# Side-chain changes in a minibinder against an archaeal DNA-binding domain

A binder at this site faces a mixed chemical problem. The target, a double-stranded DNA-binding domain protein from Candidatus Micrarchaeota, presents helices on which nonpolar L24, V30, L59 and V60 lie among polar and charged residues such as E16, Q23, T27 and K56. Covering hydrocarbon releases water favorably, but covering a polar group costs energy unless it finds a new partner.

Target sequence: MSEEEELEQIKKKKLEAKKANEQLKATLRVALEEGAYNRIMNVAVANEELYLTAAKNVLVYYKRTGRKMNEVDLLSLLRAIKEQTETKTTITFHKK

Starting binder, 82 residues: SSLSASTMALALPILQQAAIREIRNGASKEKADEYLELSKSVAAQILEKGTKSQRKEARKLVRDFKKEVKKLKKENKFNKNN

Folding the sequences together gives this model.
């Protein structure tokens, strides 16, 4: 594979990731009330791992219930994820 | 990545349901077209990068969705003339 082909492949992968992120944002706009959407977009800037985990849980909630999550429910979800992540990290480190 | 494909597998039916809802309402043709294009793009990613099980489900969802949209367009054509 030539150097030009490697660069083109890297650019293509970057564009695909950007497109996937925009598609996720559009889906979250369907699944979230406006205040919750603004909140999770702020999370996306500050903490990508928390964002992606929260986003997946939001979509599961919407698929299961047909209801948009509001900001209060999203904040409760974010707290729960943080507690689970901190507990998992502590438990995994000490037990393994 | 597999995590991205998993998230897109959750997104696909949500976007399809939103598109169907907009088509049934008739008031937001532009919004329905937006969701139709988004669902096609999401399905393509699942078909390219998903697991065998995810790709199989995505193919079923796409087939069922196309059939439902075609049906709704025929119904709207008759209703527009009234």

Every structure and binding outcome here is computed, not measured. Each mutant is compared with the template, meaning the best design so far. Changes always refer to binder residues.

## M8L+L15I+A18M

If the binder receives M8L+L15I+A18M, it is predicted to bind much less strongly. In the template's helix 1, M8 grazes target A20, Q23 and L24, while L15 rests on target T27 and A18 on target V30. The mutant has no reliable pose, so crowding by the longer methionine is only one possible cause.

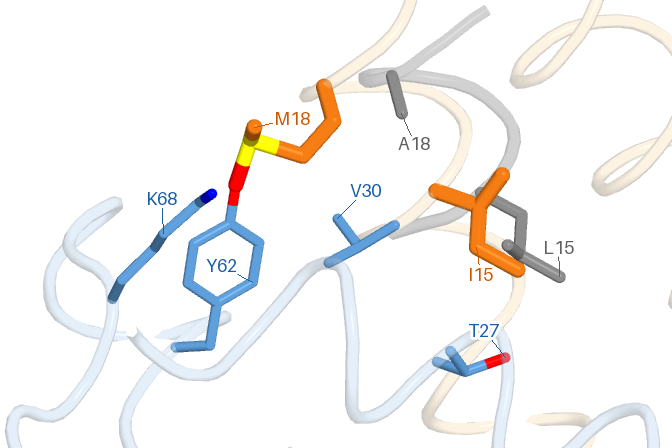
A18M and L15I near target T27, V30 and Y62, with old side chains gray, new ones orange and target residues blue. The close-ups each come from a single predicted structure, whose polar contacts are dashed; the discussion ignores those that don't recur across predictions.

## K49M

On this prediction, K49M would leave binding about the same. Methionine gives up a salt bridge from helix 2 to target E16, while binder L3 and L38 gain contacts with target L52 and Q23. Either the bridge contributes little or these gains offset it. The template stays.

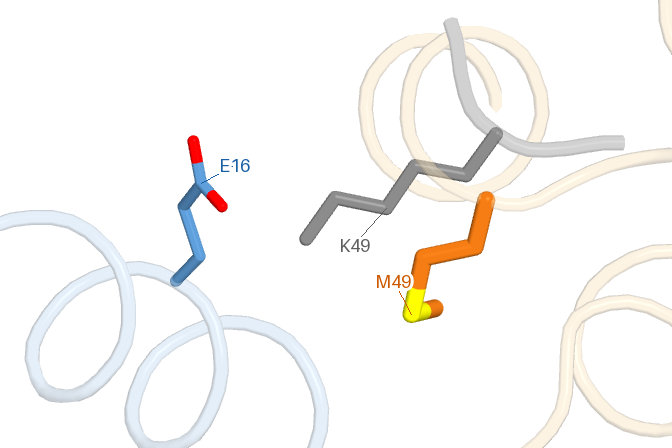
K49M beside target E16.

## I14V+L38T+K49Y

What I14V+L38T+K49Y does to predicted binding is weaken it greatly, leaving no dependable pose. Valine shortens I14, which lies against target T27, V30, L59 and Y62. Threonine adds polarity where L38 brushes target Q23 and A26, and tyrosine removes the charge paired with target E16. Since K49M is tolerated, losing that charge alone is an unlikely explanation.

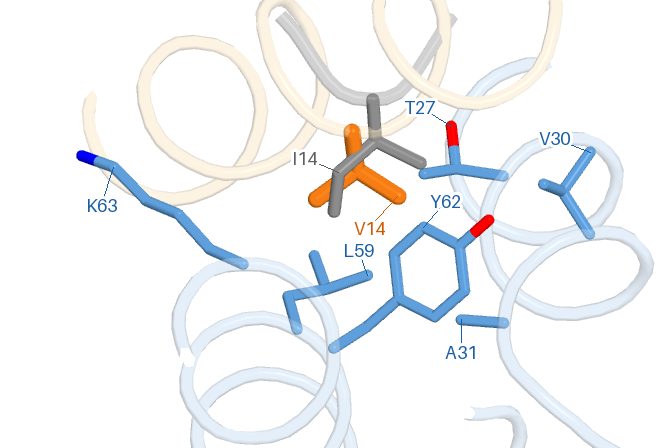
I14V among target T27, V30, L59 and Y62.

## S41G

Versus the template, S41G is predicted to bind far better. In helix 2, serine hydrogen-bonds to target K19 and Q23; glycine only skims Q23, and binder L38 now packs against that residue. Removing the side chain may let the helices sit closer, although the L38 contact also appears with K49M and cannot readily explain the gain. S41G is carried forward.

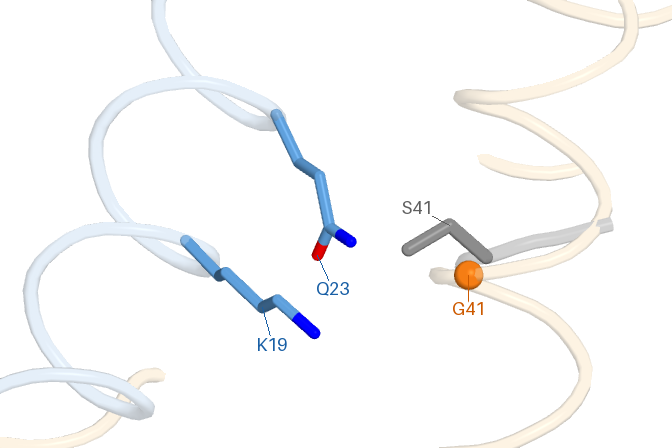
S41G beside target K19 and Q23.

## L10F+I14L+Q45R

For L10F+I14L+Q45R, the computed affinity declines steeply, and no pose is trustworthy. In the template, L10 covers target K56, L59 and V60, I14 meets the neighboring nonpolar patch, and Q45 hydrogen-bonds to target Q23. A ring, shifted branching or a new charge could each disturb the fit.

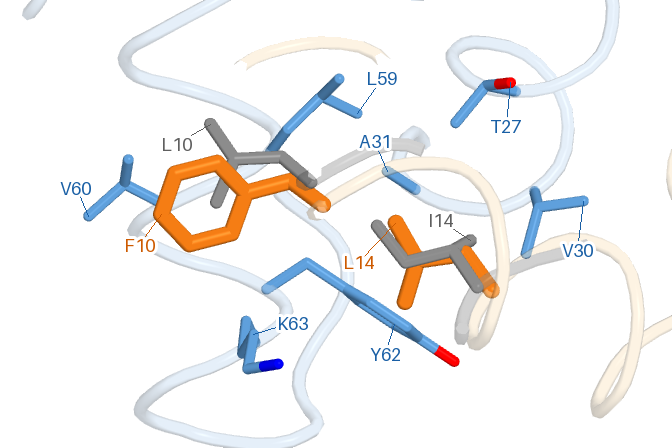
I14L and L10F near target T27, V30, L59, V60 and Y62.

## M8Y+A11I+L72A

If the template takes M8Y+A11I+L72A, it is expected to bind more strongly. In helix 1, A11 reaches only target T27, whereas isoleucine also reaches L24 and L59. Position 8 still just grazes the target, and position 72, in helix 3, has no lasting contact before or after. Binder A18 loses its packing on target V30, and Q45 its hydrogen bond to target Q23.

Isoleucine filling nonpolar space is a plausible cause, though this mutant does not isolate it. All three changes enter the template.

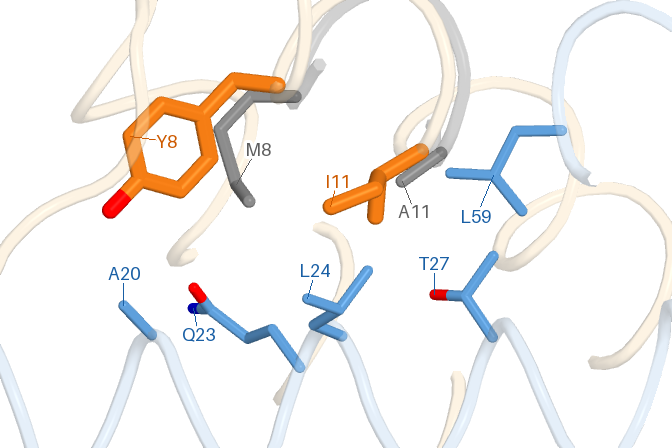
A11I and M8Y near target A20, Q23, L24, T27 and L59.

## S4N+Y8F+I11F

On this prediction, S4N+Y8F+I11F would make binding much weaker. Loop position 4 loses its faint touch on target K56, F8 settles on target A20, and F11 keeps target L24 and L59 but trades T27 for K56.

The pose shifts: binder I14 leaves target T27 and V30 for K63, and binder L10 leaves target L59. New contacts from binder L3 and Q17 do not appear to compensate. The ring at 11 may be too bulky.

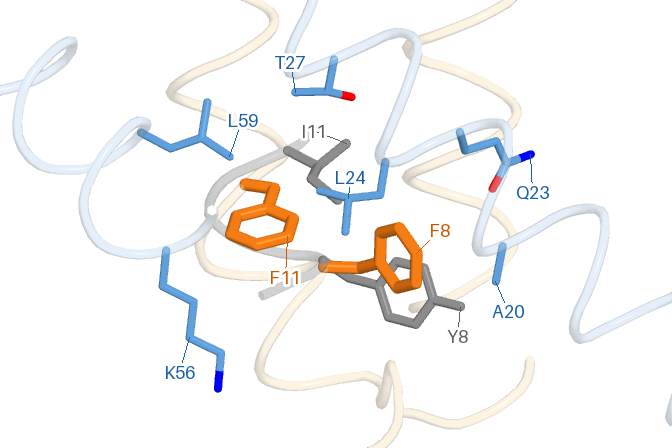
I11F and Y8F near target A20, L24, T27, K56 and L59.

## S2K+I11N+I14M

What S2K+I11N+I14M does to modelled binding is weaken it sharply, with no credible pose. Loop residue S2 has no regular contact to lose. However, asparagine brings a polar amide to the spot facing target L24 and L59, and flexible methionine replaces the branched side chain on target T27, V30 and Y62. Either could loosen helix 1.

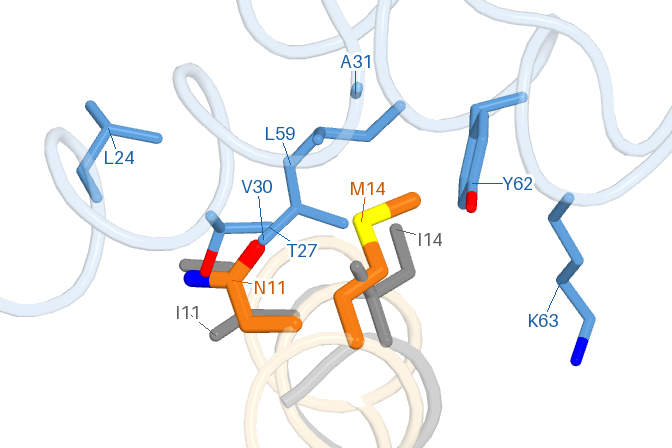
I14M and I11N near target L24, T27, V30, L59 and Y62.

## L3E+L15M+Y35R

Versus the template, L3E+L15M+Y35R is predicted to bind far worse, and its placement is uncertain. Charges replace L3, which covers target A20 and L24, and Y35, which covers target V30. Burying charge against hydrocarbon is generally costly, but reshaping L15 over target A26 and T27 may also contribute.

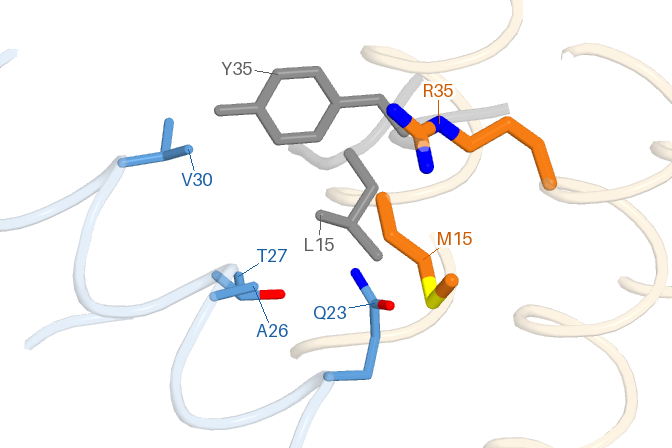
L15M and Y35R near target A26, T27 and V30.

## L10F+L15V+L38V

For L10F+L15V+L38V, the predicted affinity drops greatly. F10 keeps target L59 and V60 and adds K63. The shorter V15 keeps target T27 but loses A26, and V38 moves from target Q23 to A26. Binder Y8 gains a hydrogen bond to target Q23, while I11 loses target L24. The altered sizes may spoil the fit despite preserving nonpolar character.

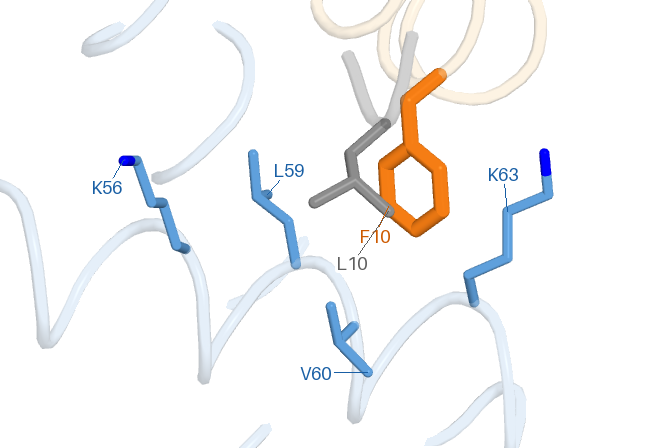
L10F near target K56, L59, V60 and K63.

## A9L

If the binder receives A9L, it is expected to bind about as strongly. Although position 9 lies in helix 1, neither side chain makes sustained contact with the target, so the extra hydrocarbon presumably has nothing to cover. The template keeps alanine.

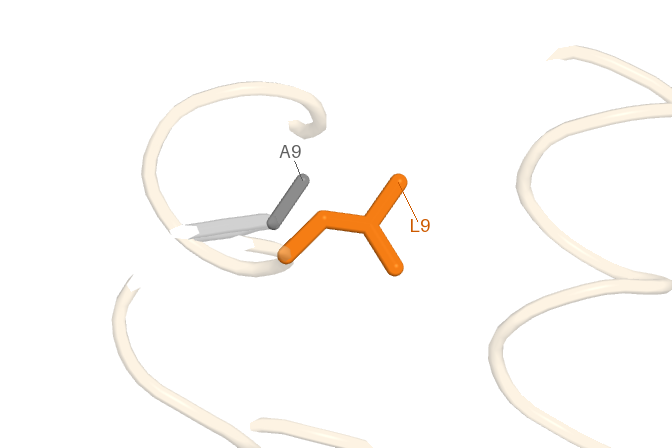
A9L, with no target residue close enough to be drawn.

## S2V

On this prediction, S2V would make little difference to binding. Valine rests against target E16, where serine has no stable contact. A nonpolar touch on a charged residue probably offers little, and the change is not kept.

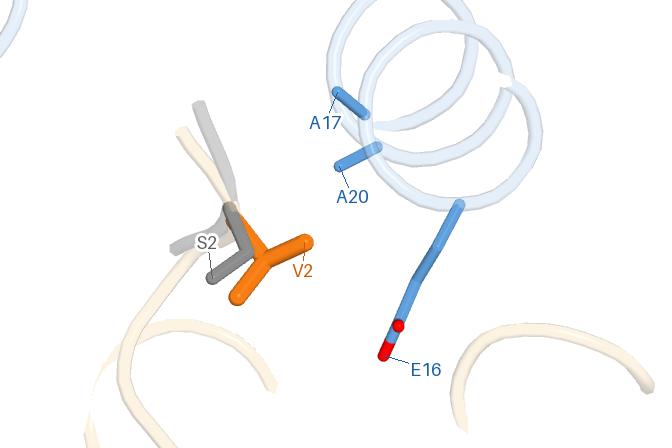
S2V near target E16, A17 and A20.

## I11N

What I11N does to computed binding is weaken it greatly. Asparagine retains target T27 but loses L24 and L59. The two side chains are similar in size, which suggests that nonpolar character and shape matter here. This single change could also account for the loss with S2K+I11N+I14M.

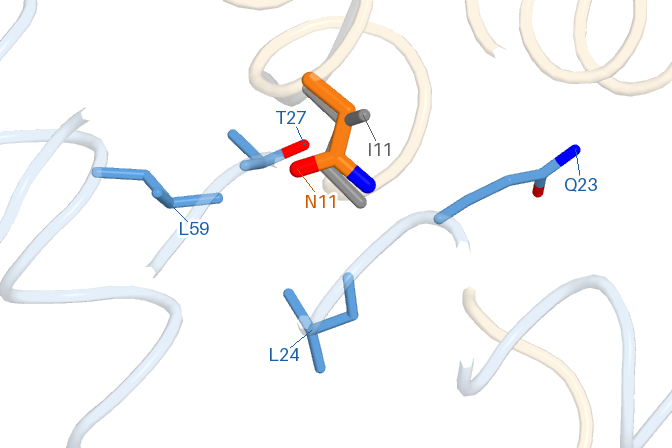
I11N near target L24, T27 and L59.

## L3Y+T7W+I14W

Versus the template, L3Y+T7W+I14W is predicted to bind far worse, without a convincing pose. Large rings replace L3 on target A20 and L24, T7 at the edge of target K56, and I14 on target T27, V30 and Y62. Overcrowding is plausible, but no one ring can be blamed.

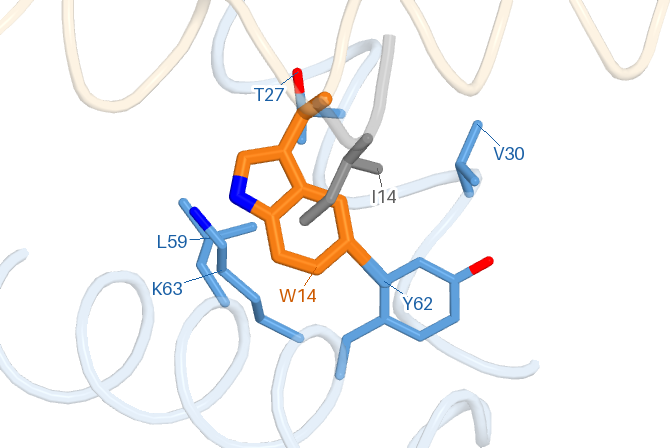
I14W among target T27, V30, L59, Y62 and K63.

## A18H

For A18H, the modelled affinity holds roughly steady. Histidine packs against target V30, which alanine only brushes, but binder Y35 loses its contact there. One ring seems to stand in for another, and the template is unchanged.

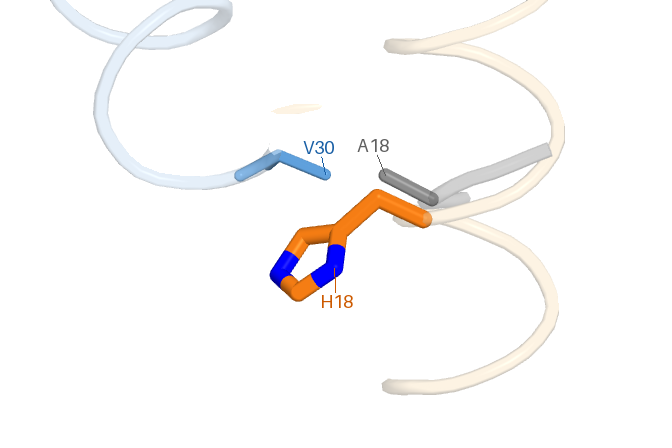
A18H beside target V30.

## S1V

If the template takes S1V, it is expected to bind about as strongly. The terminal serine lightly touches target A17 and E48, whereas valine lies against target N21. Binder L38 also gains a backbone hydrogen bond to target Q23. These contacts bring no evident benefit, so serine stays.

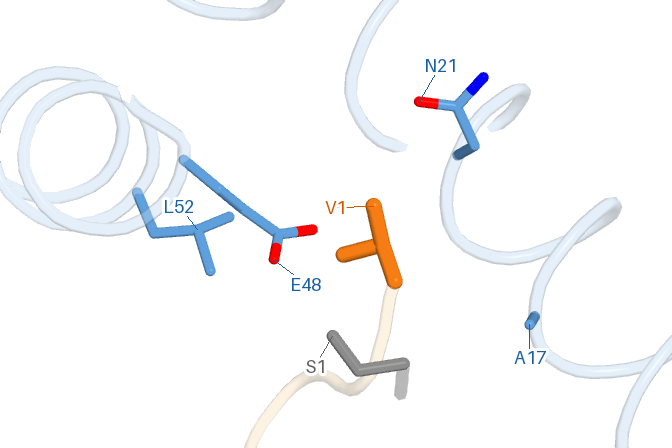
S1V near target A17, N21, E48 and L52.

## What this target wants

The best design carries M8Y+A11I+S41G+L72A. It is predicted to bind far better than the start, with a confidently modelled interface.

Final sequence: SSLSASTYALILPILQQAAIREIRNGASKEKADEYLELSKGVAAQILEKGTKSQRKEARKLVRDFKKEVKKAKKENKFNKNN

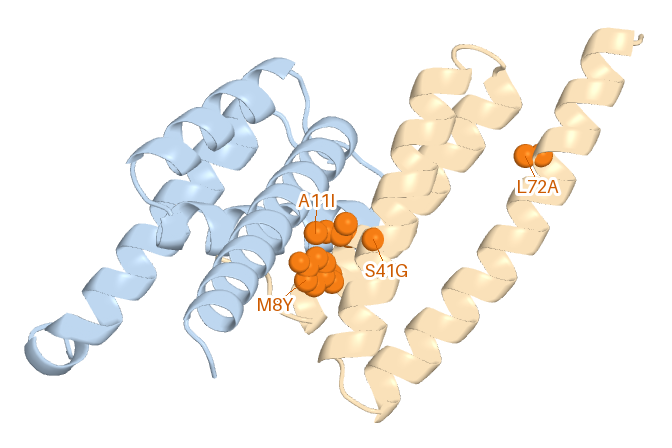
The final complex, with the target pale blue, the binder pale orange and side chains that differ from the start as orange spheres.

The predictions favor medium-sized aliphatic side chains along binder helix 1: L10 on target L59 and V60, I11 on L24, T27 and L59, I14 on T27, V30 and Y62, and L15 on A26 and T27. The evidence is most direct at 11, since the other three change only in combinations. Binder L3 extends this surface to target A20 and L24, and S6 supplies a hydrogen bond to target K56.

In helix 2, they favor glycine over serine at 41, with nonpolar L38 and V42 against target Q23 and a ring at 35 on target V30. The K49 salt bridge appears dispensable, and binder E48 remains near target E16, an untested pairing of like charges.

Added hydrocarbon at 1, 2 or 9 brings no predicted gain. The predictions argue against asparagine at 11 and, more tentatively, against large rings at 10, 11 or 14, shorter side chains at 14, 15 or 38, and charges at 3 or 35.